The target is chorismate mutase from Methyloceanibacter.

Target sequence: MRQVVLVLLAILASANGPAGADPAGGVHALRHLLVERLGLMEQVAAHKWNERLPIDDPVREANVLAAALARSRAAGLDVRLARRFIVAQMEAAKIVQRFYFDTWRSGGVERLADVPDLEADLRPRIGALSADLIVSMAENSRELTGCSAVSILRPIPETLANVPRAWAVAVDGVLGARVDCP

Starting design, a 72-residue minibinder: SELEEEFDVFHEAAEEFVRIYKEYEYSEEDKEYFLANLATLIGALEEIVEALDDEKYKQIYEDIKGKYEALQ

Predicted complex (target, then binder):
Amino acid sequence: MRQVVLVLLAILASANGPAGADPAGGVHALRHLLVERLGLMEQVAAHKWNERLPIDDPVREANVLAAALARSRAAGLDVRLARRFIVAQMEAAKIVQRFYFDTWRSGGVERLADVPDLEADLRPRIGALSADLIVSMAENSRELTGCSAVSILRPIPETLANVPRAWAVAVDGVLGARVDCP
Amino acid sequence: SELEEEFDVFHEAAEEFVRIYKEYEYSEEDKEYFLANLATLIGALEEIVEALDDEKYKQIYEDIKGKYEALQ
């Protein structure tokens, strides 16, 4: 009973975080979600590696796009931006996965230890991050047209230093081609 | 207009979805999930087309809806 109450309070506190009061703070929160989602892609790749599954999964990718477009429409996100953003996140995720497949192939890795289950653990976590990303995109839509957002998002995170192209693709999906900054 | 652009995005997604459904193999579980997501796209198109109240878009909607119904 006490444990359930504490979990609920923590969830509510997380939902009521300091979103939107500081325009730069909202874009930093968006950056964190992007980093977190791409940060799971090593473990996704590890599961696929151990199970001899392909990185490309057109059926699943179509399912992800359909669900995310519907969620984006419900959140009031511009749908052309939403499609660009969603496709870019999936493409960035595949770049990370290809990097790890190449690394393990070159290293002669046969099987990886301590890999979380893709269906039971990783996909629910990715789904939750993807839903939070859509909300964050909608909340920051005005700020994302400005150069402050570019300066916050373009720098490559330390945890993704080995996959700079993945970060660039993910951020291009967020910012789009219309943002010109000195 | 914004409604026309919204329709075009969802219509393009639904057409791609139908194409992928025909080209790839599925488990029975994936097929059920796949058809549910396609139905969500069709439902969005229905709402948008009702708001547009435009005969051209009604015809496009009926065409993709027909493709969806043929998959069931």

The site is a helical surface of the target, running from Pro58 and Val59, past Ala62, Asn63, Ala66, Ala67, Leu69 and Ala70, to Arg73, Val79, Arg80 and Arg83. Binding has not been measured, and every structure and outcome here is a computed prediction. Each step is compared with the current lead, initially the starting design.

What happens with tryptophan in place of Val9, which sits in the binder's first helix against the target's Leu69, Val79, Arg80 and Arg83?

Result: Predicted binding is far weaker, and the change is dropped. No reliable placement of the binder emerges, probably because the double ring cannot fit where valine sits.

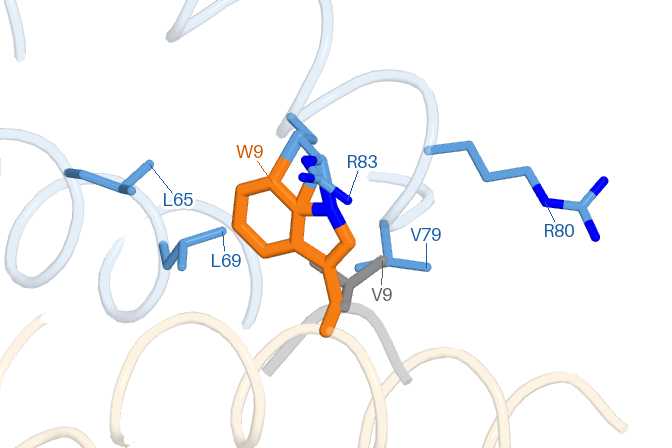
Tryptophan (orange) in place of Val9 (gray), with target residues including Leu69, Val79, Arg80 and Arg83 in blue. Each close-up shows one of several predicted models, with close polar atoms joined by dashes; only those that persist from model to model count as bonds in the text.

How about asparagine in place of Ile20 and serine in place of Asn37? Ile20, in the first helix, touches the target's Pro58 and Val59. Asn37, in the second, hydrogen-bonds to target Asn63 and touches Ala66.

Result: The pair comes out behind in the prediction. Serine keeps the hydrogen bond, but Asn20 only grazes target Ala62. Lost nonpolar contact may be responsible, though neither change is tested alone.

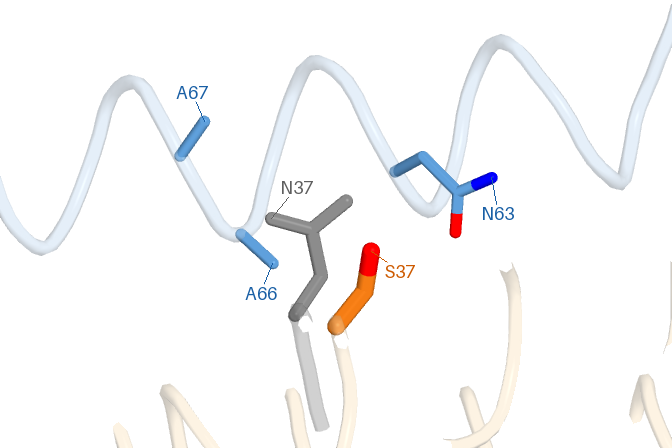
Serine in place of Asn37, with target Asn63, Ala66 and Ala67.

What if valine goes in place of Ile20, beside the target's Pro58 and Val59, and serine in place of Tyr33, a second-helix residue lying against target Asn63?

Result: Predicted affinity is essentially unchanged, and the current lead stays. Valine still meets Val59, while serine hardly reaches Asn63. The lost contacts appear dispensable.

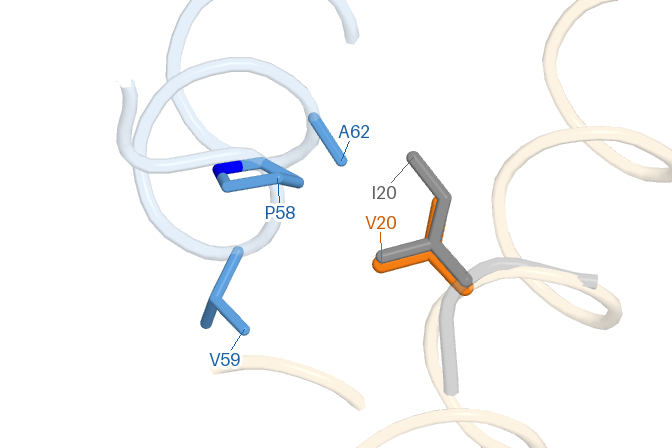
Valine in place of Ile20, with target Pro58, Val59 and Ala62.

What does isoleucine do in place of Phe34, which reaches from the second helix to the target's Val59?

Result: This variant is expected to be a much weaker binder. Isoleucine also touches Val59, so the contacts do not explain the loss.

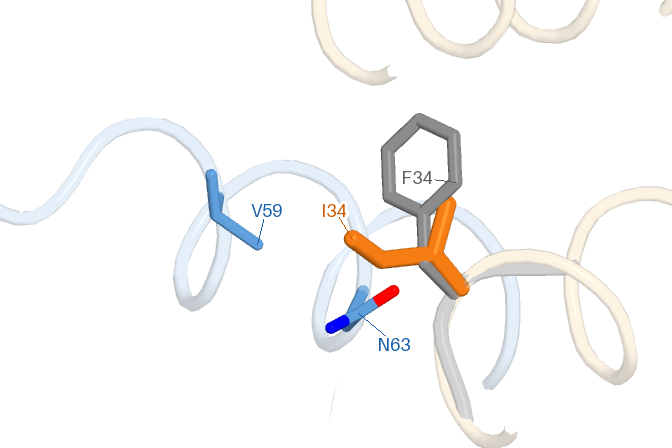
Isoleucine in place of Phe34, with target Val59 and Asn63.

The binder's loop also meets target Val59, partly through Tyr26. How does leucine fare in place of Tyr26?

Result: Predicted affinity increases, and this variant becomes the current lead. Leucine keeps the same partner, and may simply fit that nonpolar side chain better than a larger ring with a hydroxyl does.

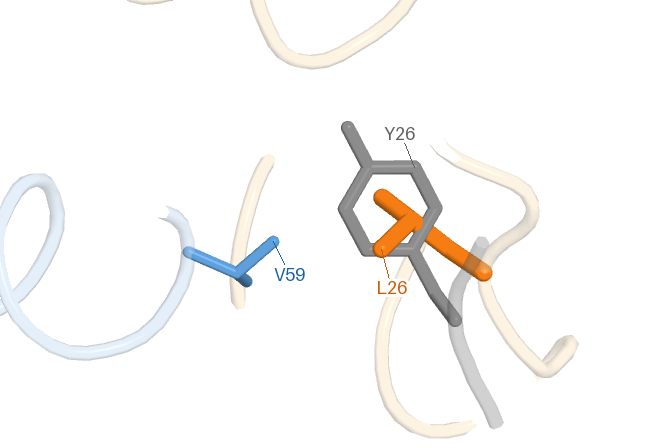
Leucine in place of Tyr26, with target Val59.

What follows from phenylalanine in place of both Tyr33 and Leu41? These second-helix residues rest on the target's Asn63 and Ala66, respectively.

Result: The step is disfavored by the calculation. Phe41 still meets Ala66, Phe33 only brushes Asn63, and the binder's Phe17 loses its contact with Asn63. A ring at position 41 might shift the helices, but the two effects cannot be separated.

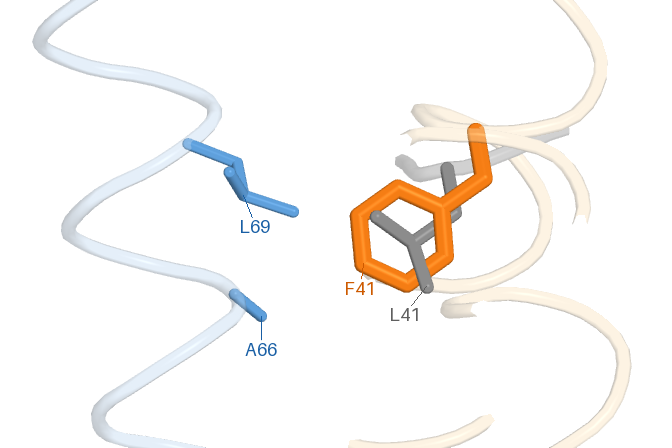
Phenylalanine in place of Leu41, with target Ala66 and Leu69.

Glu6, in the binder's first helix, lies against target Arg73 and Val79 and forms a salt bridge with the arginine. What about aspartate in place of Glu6?

Result: Predicted affinity decreases. Aspartate still touches Val79, but loses Arg73 and sits near the target's Asp78, another negative charge. One carbon less of reach seems to trade attraction for repulsion.

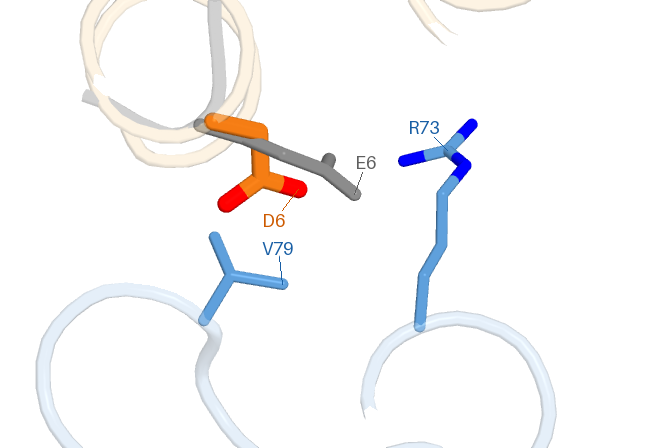
Aspartate in place of Glu6, with target Arg73 and Val79.

How does tryptophan in place of Val9 fare alongside glutamine in place of Asn37? The valine contacts target Leu69, Val79, Arg80 and Arg83, and the asparagine hydrogen-bonds to target Asn63.

Result: Predicted binding is weaker. The binder docks differently, with tryptophan against target Leu69, Ser72, Arg73, Val79 and Ala82, and glutamine just skimming target Val4, the Asn63 bond gone. Tryptophan again seems too large for the original arrangement, though glutamine may contribute.

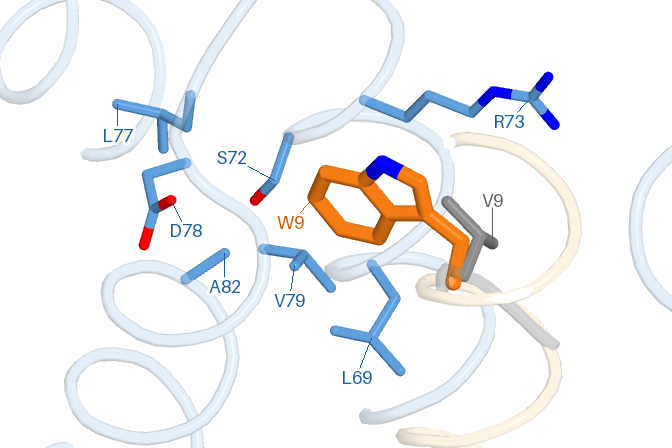
Tryptophan in place of Val9, the old binder overlaid on the new pose, with target residues including Leu69, Ser72, Arg73, Val79 and Ala82.

What is the effect of leucine in place of Phe17, which extends from the first helix over the target's Ala62, Asn63 and Ala66?

Result: The variant is expected to be a stronger binder and becomes the current lead, keeping Leu26. Leucine touches both alanines but not Asn63, and the binder's Ala44 now reaches target Arg73. A smaller side chain may let the helices settle closer to this surface.

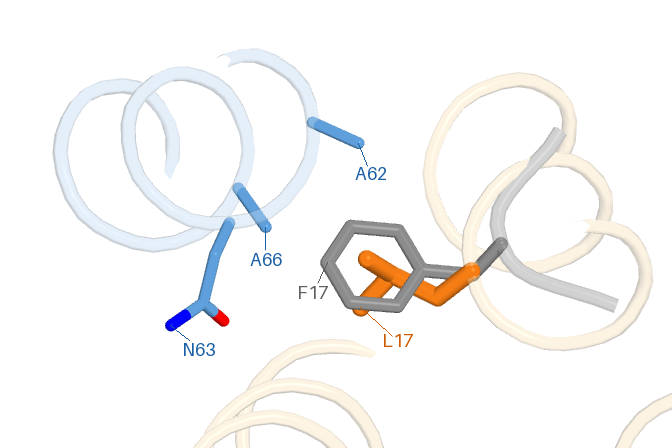
Leucine in place of Phe17, with target Ala62, Asn63 and Ala66.

What about tyrosine in place of Phe34 and valine in place of Ile48, both in the second helix? Phe34 now touches target Val59 and Asn63, while Ile48 only grazes target Arg73.

Result: This step comes out behind in the prediction. Both positions keep their partners, but binder Leu26 loses target Val59, and binder Phe10 loses target Ala70. The added hydroxyl may disturb the fit, although valine could share the blame.

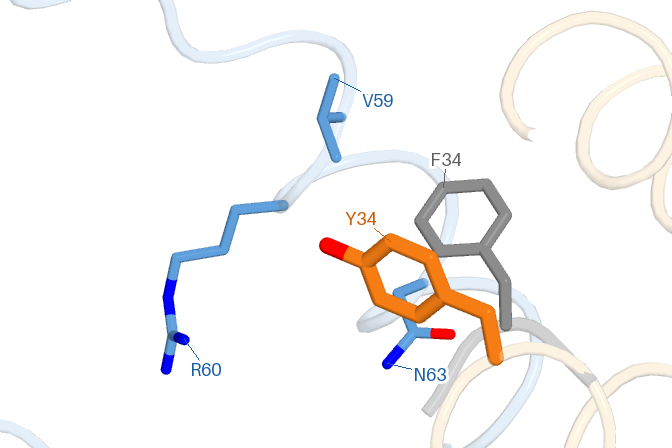
Tyrosine in place of Phe34, with target Val59, Arg60 and Asn63.

What happens with glycine in place of Tyr24, a loop residue resting on the target's Val59?

Result: Predicted binding is about the same, and the change is not kept. Glycine makes no lasting contact with the target, which suggests that the ring contributes little.

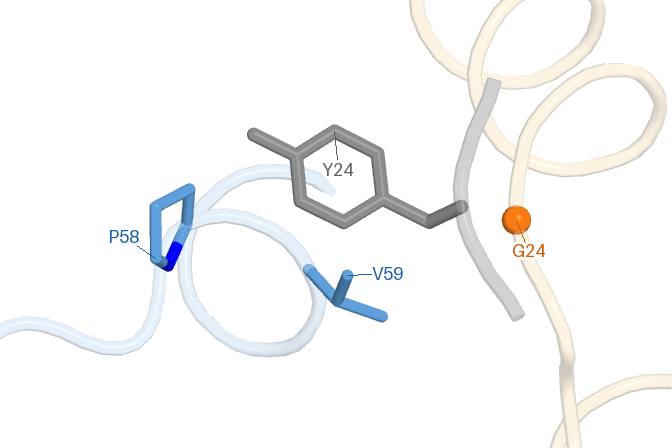
Glycine in place of Tyr24, with target Pro58 and Val59.

And methionine in place of Tyr24, together with tryptophan in place of Val9? The tyrosine touches target Val59, and the valine target Leu69, Val79 and Arg83.

Result: Predicted affinity decreases sharply, and the calculation cannot place the binder with any certainty. Tryptophan is the likely cause, since it has the same effect alone.

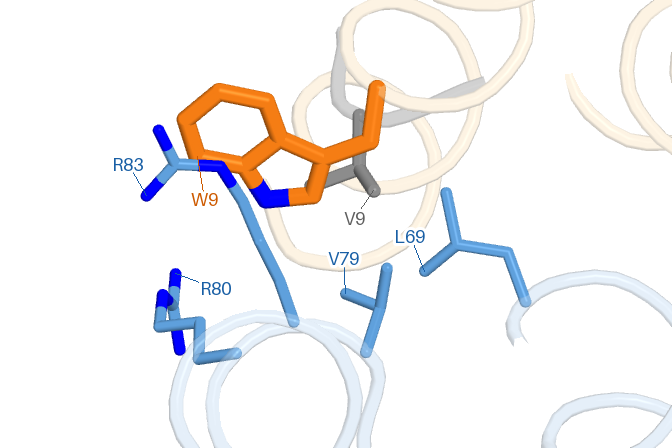
Tryptophan in place of Val9, with target Leu69, Val79, Arg80 and Arg83.

How does aspartate do in place of Glu5, a first-helix residue that leans on target Arg80 and forms a salt bridge with it?

Result: The prediction is about level, so the current lead stands. Both the contact and the salt bridge survive, so this arginine is apparently within reach of either acid.

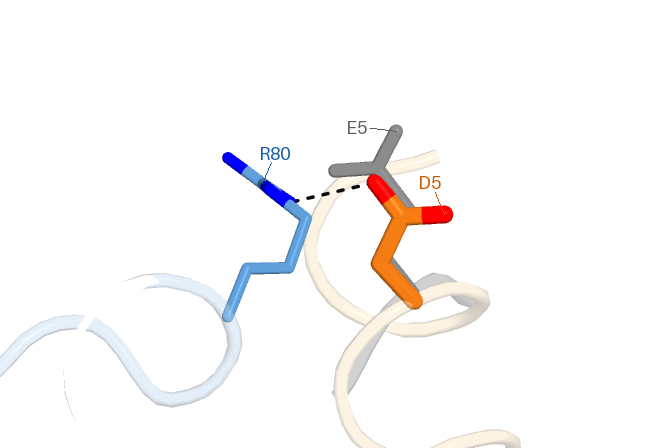
Aspartate in place of Glu5, with target Arg80.

What comes of alanine in place of Tyr33 and isoleucine in place of Ala44? From the second helix, Tyr33 now only brushes target Asn63, and Ala44 touches target Arg73.

Result: The pair is favored by the calculation, and both changes enter the current lead. Ala33 stays marginal, while isoleucine meets target Ala70 as well as Arg73. Binder Phe10 and Leu41 give up target Ala70 and Ala66, respectively. Isoleucine plausibly fills spare room, but no variant isolates its effect.

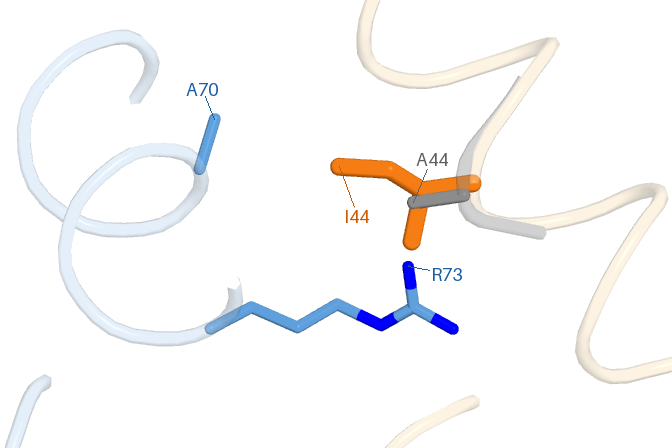
Isoleucine in place of Ala44, with target Ala70 and Arg73.

What about isoleucine in place of Val9 and glutamate in place of Lys67? Val9 sits against target Leu69, Val79 and Arg83, whereas Lys67, in the binder's third helix, has no regular partner on the target.

Result: Predicted affinity holds steady, and neither change is kept. Isoleucine retains valine's contacts and adds target Arg80, while glutamate stays out of the interface. Position 9 seems to have room for one more carbon.

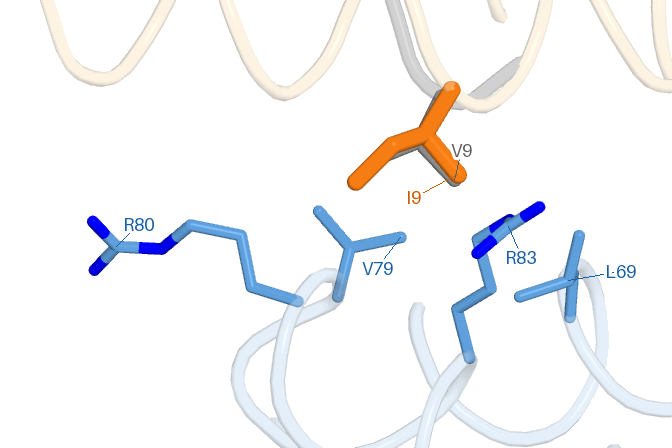
Isoleucine in place of Val9, with target Leu69, Val79, Arg80 and Arg83.

What does phenylalanine do in place of Tyr24, the loop residue now touching the target's Pro58 and Val59?

Result: The calculation shows no clear preference, and tyrosine stays. Phenylalanine makes the same contacts, so the hydroxyl appears unimportant.

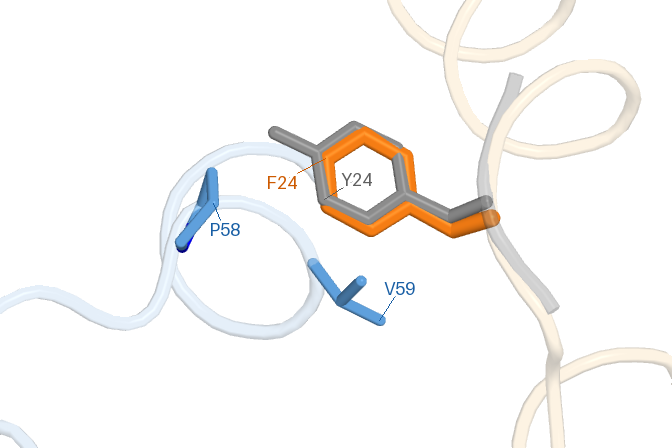
Phenylalanine in place of Tyr24, with target Pro58 and Val59.

The best design in the series has leucine in place of both Phe17 and Tyr26, alanine in place of Tyr33 and isoleucine in place of Ala44. It is expected to be a much stronger binder than the starting design, and its interface is predicted with confidence.

Its sequence: SELEEEFDVFHEAAEELVRIYKEYELSEEDKEAFLANLATLIGILEEIVEALDDEKYKQIYEDIKGKYEALQ

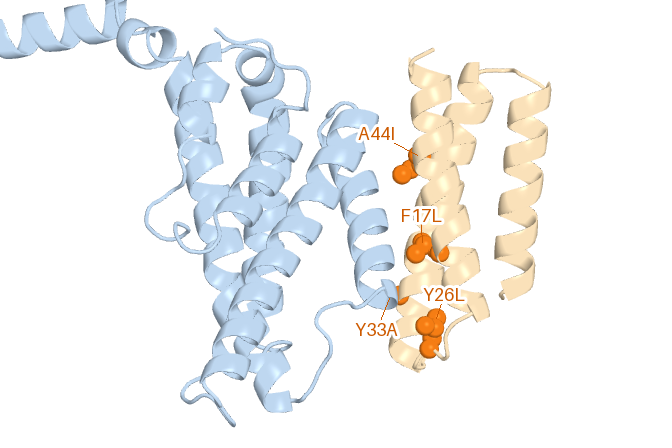
The whole final complex, with the target pale blue, the binder pale orange and side chains that differ from the start as orange spheres.

Against this target, the predictions favor nonpolar side chains of moderate size: on the binder, valine or isoleucine at position 9 against target Leu69 and Val79, leucine at 17 over target Ala62 and Ala66, and leucine at 26 on target Val59. Phenylalanine at 34 and isoleucine or valine at 20 complete the cluster around Val59. Isoleucine at 44, facing target Ala70 and Arg73, is favored at least together with alanine at 33.

The favored design also hydrogen-bonds to target Asn63 through Asn37, and pairs binder glutamates with the target's arginines: Glu6 and Glu47 with Arg73, Glu5 with Arg80 and Glu12 with Arg83. Position 6 appears to need glutamate's length, whereas 5 accepts aspartate and 24 tolerates even glycine.

The predictions argue most strongly against tryptophan at 9 and isoleucine at 34, and also against aspartate at 6. Asparagine at 20, tyrosine at 34 and phenylalanine at 41 deserve caution, though each is disfavored only as part of a pair.